# Minibinder variants against an MmcB-related protein from Rhodobacterales

The target is a DNA repair protein MmcB-related protein from Rhodobacterales.

Target sequence: MNTPGQRLARGTCRHLHTHGFVCLEEVIPTPGLRVDVMALGPKGKIWVVECKSSRADFMADGKWQNYLPWCDRFFWAVDTQFPTDLLPPDTGLIFADDYDAEIIRMGPDQKLPPPRRKSITHIFARAAALRLQALRDPNHLSLRI

Starting binder, the first baseline: SEEEKRRGVERAIRKAELNLRKAEEVGLAGNEEYKEYVREFERFVEEFKNAKAEGFKEIERKLVNLVLRIKRLTYPQEERLARAQ

The two are predicted to dock like this:
Amino acid sequence: MNTPGQRLARGTCRHLHTHGFVCLEEVIPTPGLRVDVMALGPKGKIWVVECKSSRADFMADGKWQNYLPWCDRFFWAVDTQFPTDLLPPDTGLIFADDYDAEIIRMGPDQKLPPPRRKSITHIFARAAALRLQALRDPNHLSLRI
Amino acid sequence: SEEEKRRGVERAIRKAELNLRKAEEVGLAGNEEYKEYVREFERFVEEFKNAKAEGFKEIERKLVNLVLRIKRLTYPQEERLARAQ
């Protein structure tokens, strides 16, 4: 079932791919934290995008600052009707639909320390490999949650 | 600031122009939705010329929404031409 947030993630990922990024949805960089989109770019850049479909969706995310240590840049992805005044002003902003997106502002570039970048890249690579294996051999990996 | 908001609108105008050109390049110049998007673009540019700074954020939103709609219209035609290549 595709939620409004999943539709925003799809458009965002499609757009970021045109900029040389590859994306995974629902990456867990540390226990207790799940990011909507993690994008790995040229030269090892790591961007995190959180998709918000409504005021209520945004208000439920009380600890979004916890994403900041896990990326070089952080973005909100919302549709063009979203009340963007709710969003913290010093963060990235993407307008998306389910087909594509546009970056409205980049937000700060808070470069990850090299050890953290290595760790996150490893987590991303393992997540990608496991998901690919699940597509290739779904019965074997169905018990790995 | 007013300057940041003005530049936001100007970037959205350039993105709309680019995407209208891409749509035309894939053969959509005669398409009725494309023609309406061109008229909308022209109205939003005129609105920008007449607006005060407090209106710029809304104009930017309209232009970006238009960009996304142009991309949605253009995508199937781009796929068709890519398969023919």

Both the complexes and the binding outcomes described here are computed from models, not measured.

## Arginine 11 to tryptophan, leucine 68 to valine

In comparison to the baseline, the binder carrying arginine 11 to tryptophan and leucine 68 to valine shows a large predicted loss of affinity for the target. In the baseline, Leu68 on helix 3 sits against the target's Phe95, Ala96, Asp100 and Ala101, while Arg11 on helix 1 only grazes its Ile104. The variant has no reliable modeled placement, so its new contacts cannot be read. Valine's smaller side chain may fill the Leu68 site less well, but the two mutations are not separated. The baseline stays.

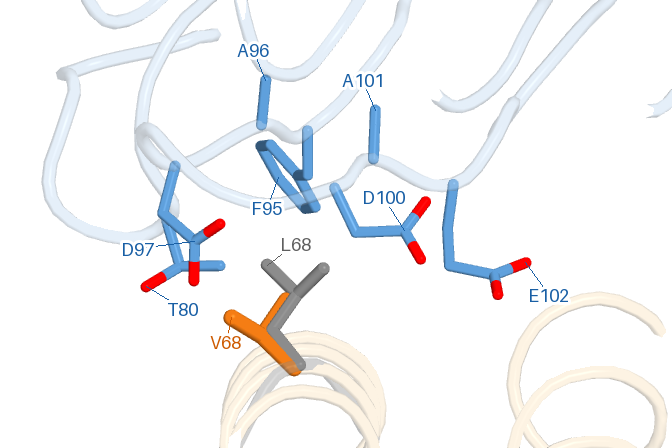
Leucine 68 to valine, with the variant laid onto the earlier design's pose, near target residues Phe95, Ala96, Asp100 and Ala101; the old side chain is gray, the new one orange and the target blue. Each close-up shows one of several predicted models, with close polar atoms joined by dashes; only those that persist from model to model count as bonds in the text.

## Lysine 57 to asparagine, arginine 61 to histidine

Two helix 3 mutations in the binder, lysine 57 to asparagine and arginine 61 to histidine, are predicted to weaken binding to the target. Lys57 forms a salt bridge with the target's Asp85, and Asn57 finds no steady partner. Position 61 trades contact with the target's Thr80 for contact with its Thr84 and Phe95. Tyr75 also loses its packing on the target's Arg14. Losing a positive charge opposite Asp85 probably contributes. The baseline is unchanged.

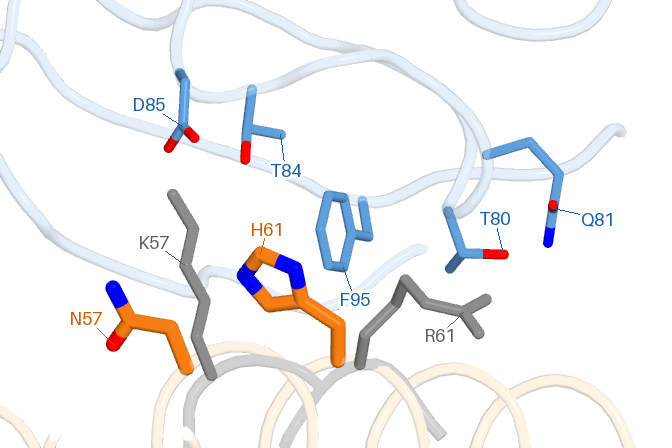
Arginine 61 to histidine and lysine 57 to asparagine, near target residues Thr80, Thr84, Asp85 and Phe95.

## Lysine 15 to glutamate, asparagine 19 to tyrosine, leucine 68 to methionine

Lysine 15 to glutamate, asparagine 19 to tyrosine and leucine 68 to methionine within the binding region of the binder strongly disfavor binding to the target, according to the prediction. Lys15 on helix 1 pairs with the target's Glu102 and hydrogen-bonds to the backbone of its Ile103; Asn19 has no steady target contact. The model gives no dependable position for the variant. A glutamate at 15 would place negative charge near Glu102, a likely source of repulsion, though the three mutations arrive together. The baseline is kept.

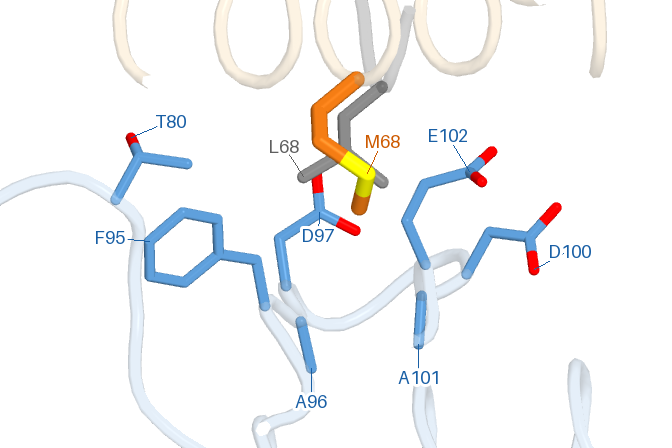
Leucine 68 to methionine, near target residues Phe95, Ala96, Asp100 and Ala101.

## Lysine 15 to methionine, asparagine 65 to threonine, lysine 71 to arginine

Following lysine 15 to methionine, asparagine 65 to threonine and lysine 71 to arginine, binding to the target is predicted to be greatly reduced. Met15 still touches the target's Glu102 but cannot form the salt bridge. Thr65 keeps the hydrogen bond to the target's Thr80 but loses the packing. Arg71 pairs only with the target's Asp100, whereas Lys71 also engages Glu102 and the backbone of Ala101. The lost charge pairing with Glu102 plausibly matters, but no single mutation can be blamed. The baseline remains in place.

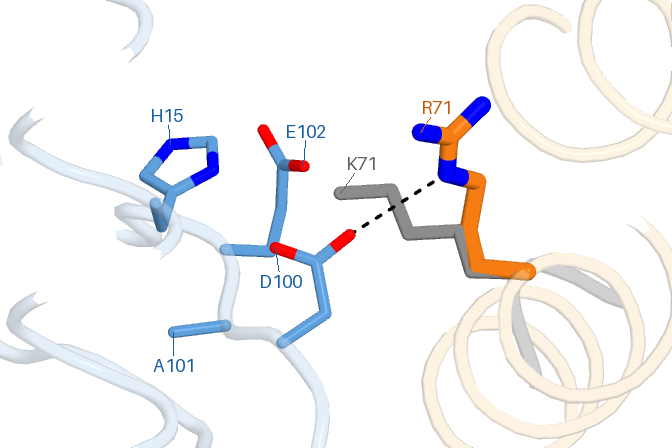
Lysine 71 to arginine, near target residues His15, Asp100, Ala101 and Glu102.

## Arginine 61 to histidine, lysine 71 to tyrosine

The arginine 61 to histidine and lysine 71 to tyrosine variant is built from the baseline. Toward the target, it is predicted to be much the weaker binder. Both positions lie on helix 3: Arg61 packs on the target's Thr80, and Lys71 makes salt bridges with its Asp100 and Glu102. Tyrosine gives up that positive charge, a possible cause, but the variant's pose is too uncertain to show what replaces the old contacts. Neither mutation is carried forward.

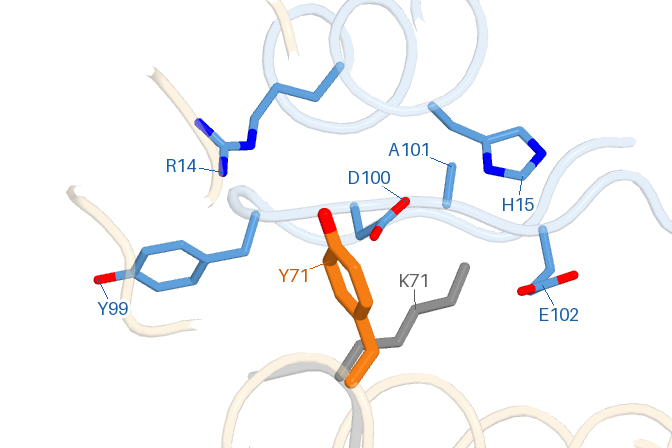
Lysine 71 to tyrosine, with the variant laid onto the earlier design's pose, near target residues Tyr99, Asp100, Ala101 and Glu102.

## Valine 64 to methionine, leucine 68 to tyrosine, arginine 72 to glutamine

If valine 64 to methionine, leucine 68 to tyrosine and arginine 72 to glutamine are introduced into the binder, binding to the target is predicted to weaken severely. The modeled binder takes up a different pose, and all three positions lose their steady target contacts. Before, Val64 packs on the target's Phe95, Glu102 and Ile104, Leu68 lies beside it on the same helix, and Arg72 forms salt bridges with the target's Asp97 and Asp98. Glutamine's lack of charge may be part of the problem. The baseline holds.

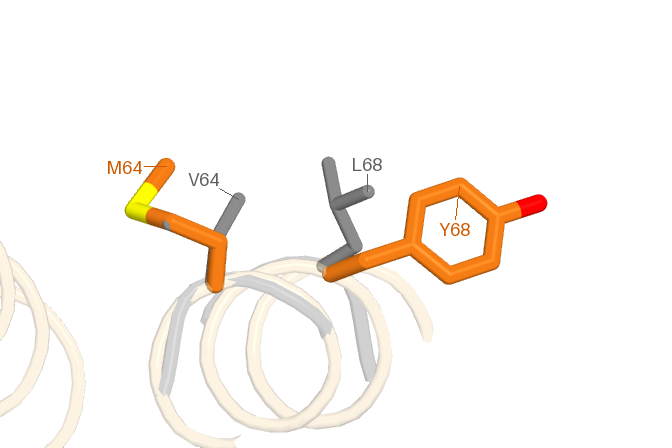
Leucine 68 to tyrosine and valine 64 to methionine, with the old binder laid onto the new pose; no target residue is close enough to be drawn.

## Lysine 71 to tyrosine, proline 76 to glutamate

In comparison to the baseline, the binder carrying lysine 71 to tyrosine and proline 76 to glutamate shows a predicted gain in affinity for the target. Tyr71 gives up the lysine's salt bridges and packs on the target's Tyr99 and Asp100. Glu76 lightly touches Tyr99, where Pro76 has no steady contact. Arg61 gains packing on the target's Phe95, while Arg72 loses its salt bridge with Asp97. Aromatic contact with Tyr99 may offset some of the lost charge pairing. Both mutations enter the new baseline.

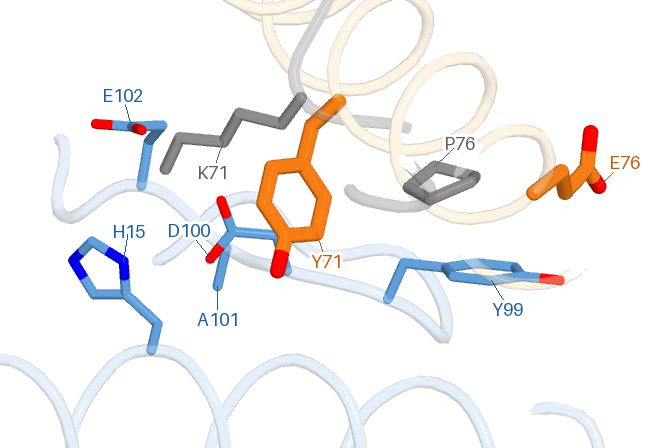
Lysine 71 to tyrosine and proline 76 to glutamate, near target residues Tyr99, Asp100, Ala101 and Glu102.

## Glutamate 60 to methionine, tyrosine 75 to glycine

Two further helix 3 mutations in the binder, glutamate 60 to methionine and tyrosine 75 to glycine, are predicted to strengthen binding to the target. Met60 packs on the target's Phe95 and Ile104, where Glu60 makes only marginal contact. Gly75 gives up Tyr75's contacts with the target's Arg14 and most of those with its Tyr99. Meanwhile, Arg61 gains hydrogen bonds to Thr84 and the backbone of Phe82. An apolar side chain beside Phe95 and Ile104 is a reasonable explanation, though the pair is untested separately. Both mutations join the baseline.

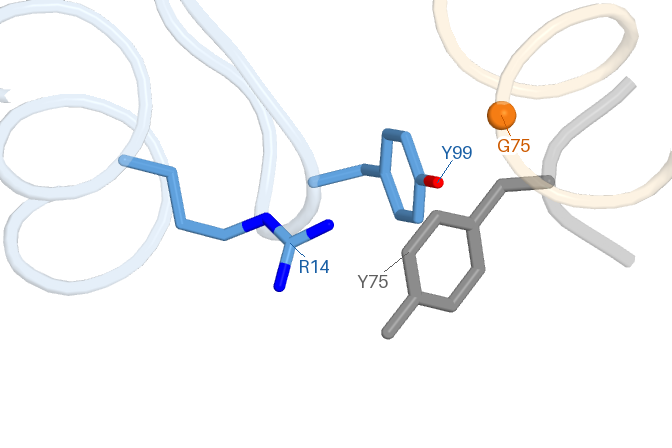
Tyrosine 75 to glycine, near target residues Arg14 and Tyr99.

## Methionine 60 to proline, leucine 68 to phenylalanine, tyrosine 71 to leucine

Methionine 60 to proline, leucine 68 to phenylalanine and tyrosine 71 to leucine within the binding region of the binder are predicted to disfavor binding to the target strongly. Pro60 loses the packing on Phe95 and Ile104, and Leu71 loses Tyr71's hydrogen bond to the target's Glu102. Phe68 actually touches more target residues than Leu68, so contact count alone does not track the outcome. Proline often disrupts helices, which may hurt here. The baseline is retained.

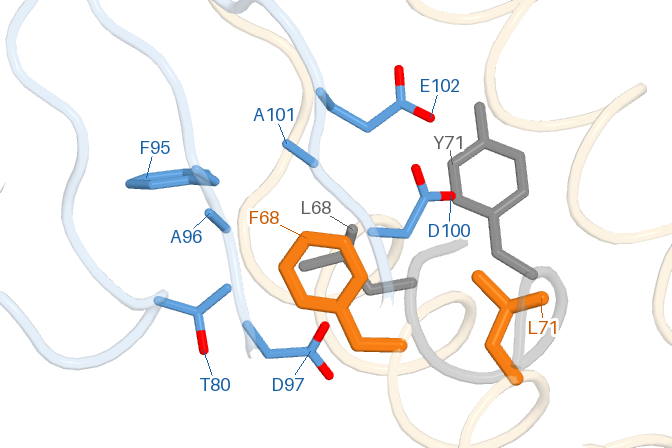
Leucine 68 to phenylalanine and tyrosine 71 to leucine, near target residues Phe95, Ala96, Asp97, Asp100, Ala101 and Glu102.

## Arginine 11 to leucine, asparagine 65 to aspartate

Following arginine 11 to leucine and asparagine 65 to aspartate, binding to the target is predicted to be greatly reduced. Yet Asp65 keeps both the hydrogen bond and the packing that Asn65 has with the target's Thr80. Leu11 loses only a marginal touch on Ile104, and Met60 no longer packs there. These small changes do not explain so large a drop. The baseline stands.

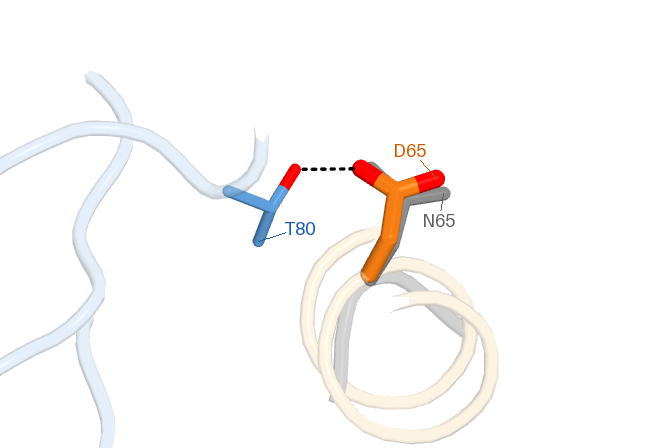
Asparagine 65 to aspartate, near target residue Thr80.

## Glycine 75 to asparagine, glutamate 79 to aspartate

The glycine 75 to asparagine and glutamate 79 to aspartate variant is built from the baseline. Toward the target, it is predicted to be much the weaker binder. Asn75 gains a hydrogen bond to the target's Arg14 and packs on its Tyr99, but Asp79 loses Glu79's hydrogen bond to Tyr99. Elsewhere, Met60 leaves Phe95 and Lys57 loses its hydrogen bond to Thr84. Aspartate's shorter side chain may reach Tyr99 less well. Neither mutation is kept.

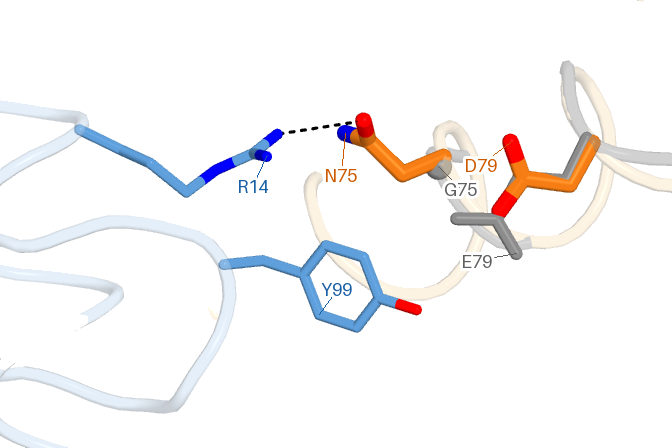
Glycine 75 to asparagine and glutamate 79 to aspartate, with the old binder laid onto the new pose, near target residues Arg14 and Tyr99.

## Arginine 61 to isoleucine, valine 64 to glutamate, valine 67 to leucine

If arginine 61 to isoleucine, valine 64 to glutamate and valine 67 to leucine are introduced into the binder, binding to the target is predicted to weaken greatly. In the baseline, Arg61 hydrogen-bonds to the target's Thr84 and to the backbone of Thr80 and Phe82, Val64 packs on Phe95, Glu102 and Ile104, and Val67 just reaches Glu102. The variant's placement cannot be trusted. Isoleucine cannot replace those side-chain hydrogen bonds, which is one likely cost. The baseline persists.

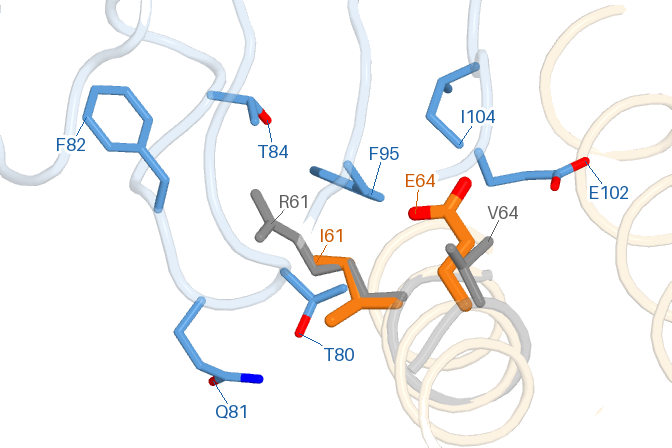
Arginine 61 to isoleucine and valine 64 to glutamate, with the variant laid onto the earlier design's pose, near target residues Thr80, Phe82, Thr84, Phe95, Glu102 and Ile104.

## Arginine 72 to alanine, glycine 75 to leucine

In comparison to the baseline, the binder carrying arginine 72 to alanine and glycine 75 to leucine shows a large predicted loss of affinity for the target. Arg72 pairs with the target's Asp97 and Asp98 and packs on Tyr99; Gly75 merely brushes Tyr99. No settled pose emerges for the variant. Alanine cannot supply the positive charge facing the two aspartates, a probable penalty, but leucine 75 may contribute too. The baseline is not replaced.

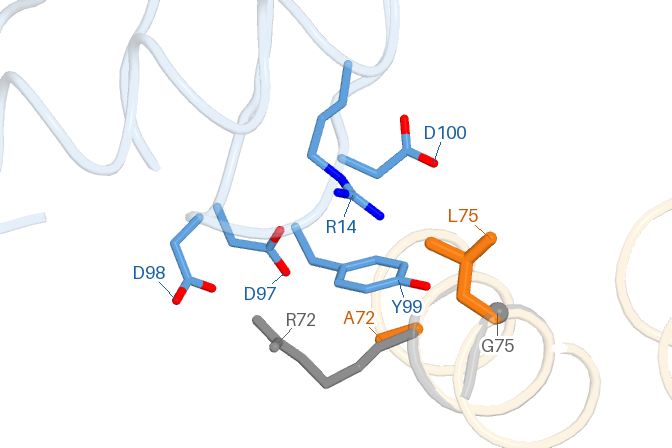
Arginine 72 to alanine and glycine 75 to leucine, with the variant laid onto the earlier design's pose, near target residues Asp97, Asp98 and Tyr99.

## Arginine 61 to lysine, arginine 72 to lysine

Two charge-preserving mutations in the binder, arginine 61 to lysine and arginine 72 to lysine, are predicted to weaken binding to the target substantially. Lys61 keeps the hydrogen bond to the backbone of Phe82 but loses those to Thr84 and the backbone of Thr80. Lys72 still packs on Tyr99 without the salt bridges to Asp97 and Asp98. Positive charge alone therefore seems insufficient at this pair of positions. Both arginines remain in the baseline.

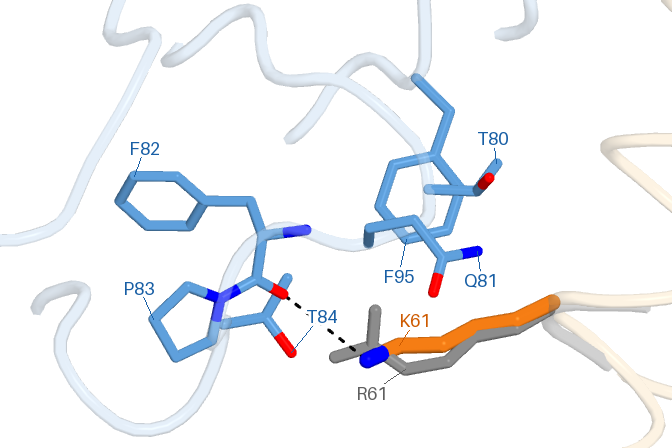
Arginine 61 to lysine, near target residues Thr80, Phe82, Thr84 and Phe95.

## Lysine 15 to glutamine, arginine 72 to asparagine

Lysine 15 to glutamine and arginine 72 to asparagine within the binding region of the binder are predicted to disfavor binding to the target strongly. Lys15 pairs with Glu102, and Arg72 with Asp97 and Asp98. Both replacements are polar but uncharged, so losing attraction to the target's acidic residues is a plausible cause. The variant's modeled position is too uncertain to check this. The baseline carries on.

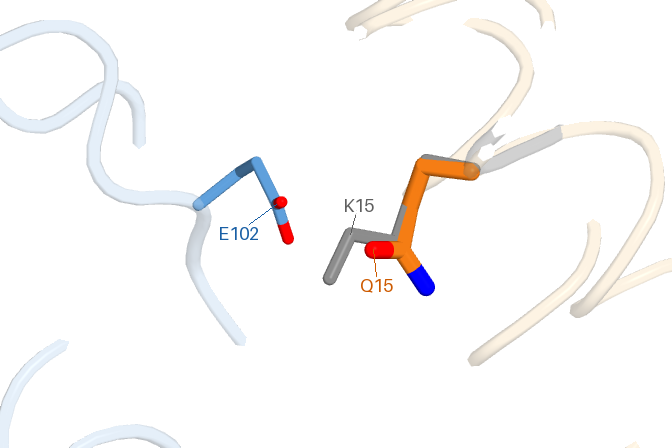
Lysine 15 to glutamine, with the variant laid onto the earlier design's pose, near target residue Glu102.

## Lysine 57 to arginine, arginine 61 to glutamate, leucine 68 to asparagine

Following lysine 57 to arginine, arginine 61 to glutamate and leucine 68 to asparagine, binding to the target is predicted to be greatly reduced. Lys57 pairs with Asp85, Arg61 makes its hydrogen bonds around Thr80, Phe82 and Thr84, and Leu68 packs on Ala96 and Ala101. The variant has no trustworthy pose. Polar Asn68 probably suits the two alanines poorly, but its share of the loss is unknown. None of the three is adopted.

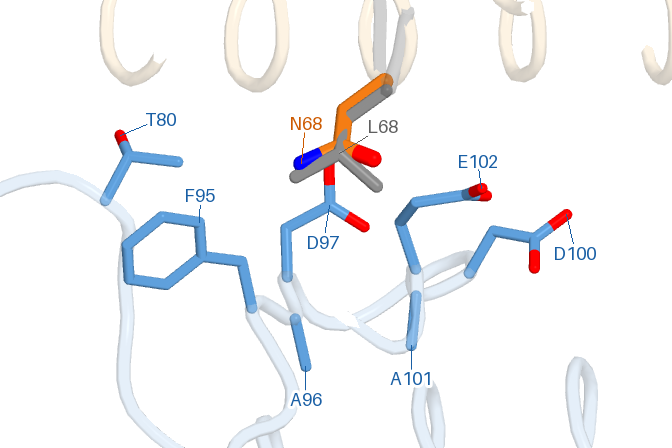
Leucine 68 to asparagine, with the variant laid onto the earlier design's pose, near target residues Phe95, Ala96 and Ala101.

## Arginine 61 to histidine, valine 64 to tyrosine, tyrosine 71 to lysine

The arginine 61 to histidine, valine 64 to tyrosine and tyrosine 71 to lysine variant is built from the baseline. Toward the target, it is predicted to be the stronger binder. His61 keeps hydrogen bonds to Thr84 and the backbone of Thr80, and packs on Thr84 and Phe95. Tyr64 touches the same Phe95, Glu102 and Ile104 as Val64. Lys71 regains salt bridges with Asp100 and Glu102 and adds a hydrogen bond to the target's His15. That restored charge pairing likely helps, although the mutations are not isolated. All three are carried forward.

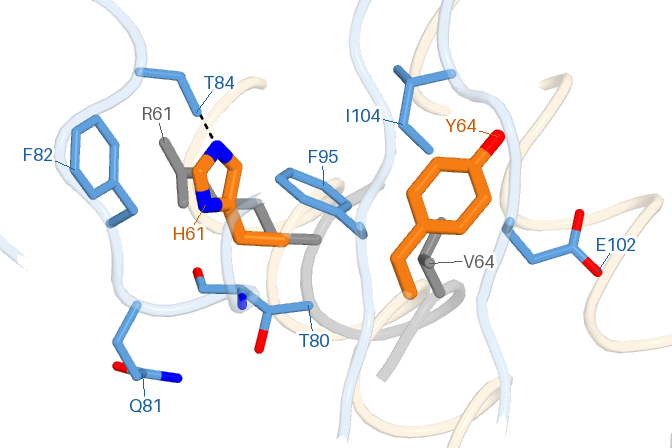
Arginine 61 to histidine and valine 64 to tyrosine, near target residues Thr80, Phe82, Thr84, Phe95, Glu102 and Ile104.

## The final design

This last variant is the best of the run, and its predicted gain over the starting binder is large. It differs from the start by methionine 60, histidine 61, tyrosine 64, glycine 75 and glutamate 76; position 71 is lysine again.

Final binder: SEEEKRRGVERAIRKAELNLRKAEEVGLAGNEEYKEYVREFERFVEEFKNAKAEGFKEIMHKLYNLVLRIKRLTGEQEERLARAQ

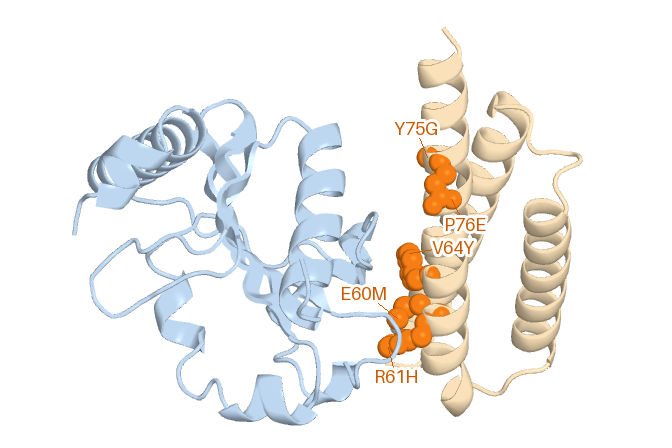
The whole final complex, with the target pale blue, the binder pale orange and the side chains that differ from the start shown as orange spheres.

## What this target wants from a binder

The predictions favor a helix 3 that sets apolar side chains against the target's Phe95, Ala96, Ala101 and Ile104, flanked by positive charges facing its acidic residues.

Leucine is the safest choice at 68: valine, methionine, tyrosine, phenylalanine and asparagine all appear in much weaker variants, though never alone. Position 60 favors methionine over proline, and 64 accepts valine or tyrosine, while methionine and glutamate there accompany large losses.

For charge, keep Lys15 facing Glu102, Lys57 facing Asp85 and Arg72 facing Asp97 and Asp98. Every replacement tried at these positions comes with a loss, including lysine at 72. Position 71 depends on context: lysine and tyrosine each appear in improved variants, and lysine is in the final design.

Position 61 needs a side chain that can hydrogen-bond around Thr80 and Thr84. Histidine fails in two combinations and succeeds in a third, so its neighbors matter. Asn65 and Glu79 are best left alone, and glycine at 75 is favored over asparagine or leucine in the combinations tried.

Avoid negative charge near Glu102, and avoid giving up the charged pairs for neutral side chains. Most mutations were tested together, so these are guides to the next variant rather than isolated effects.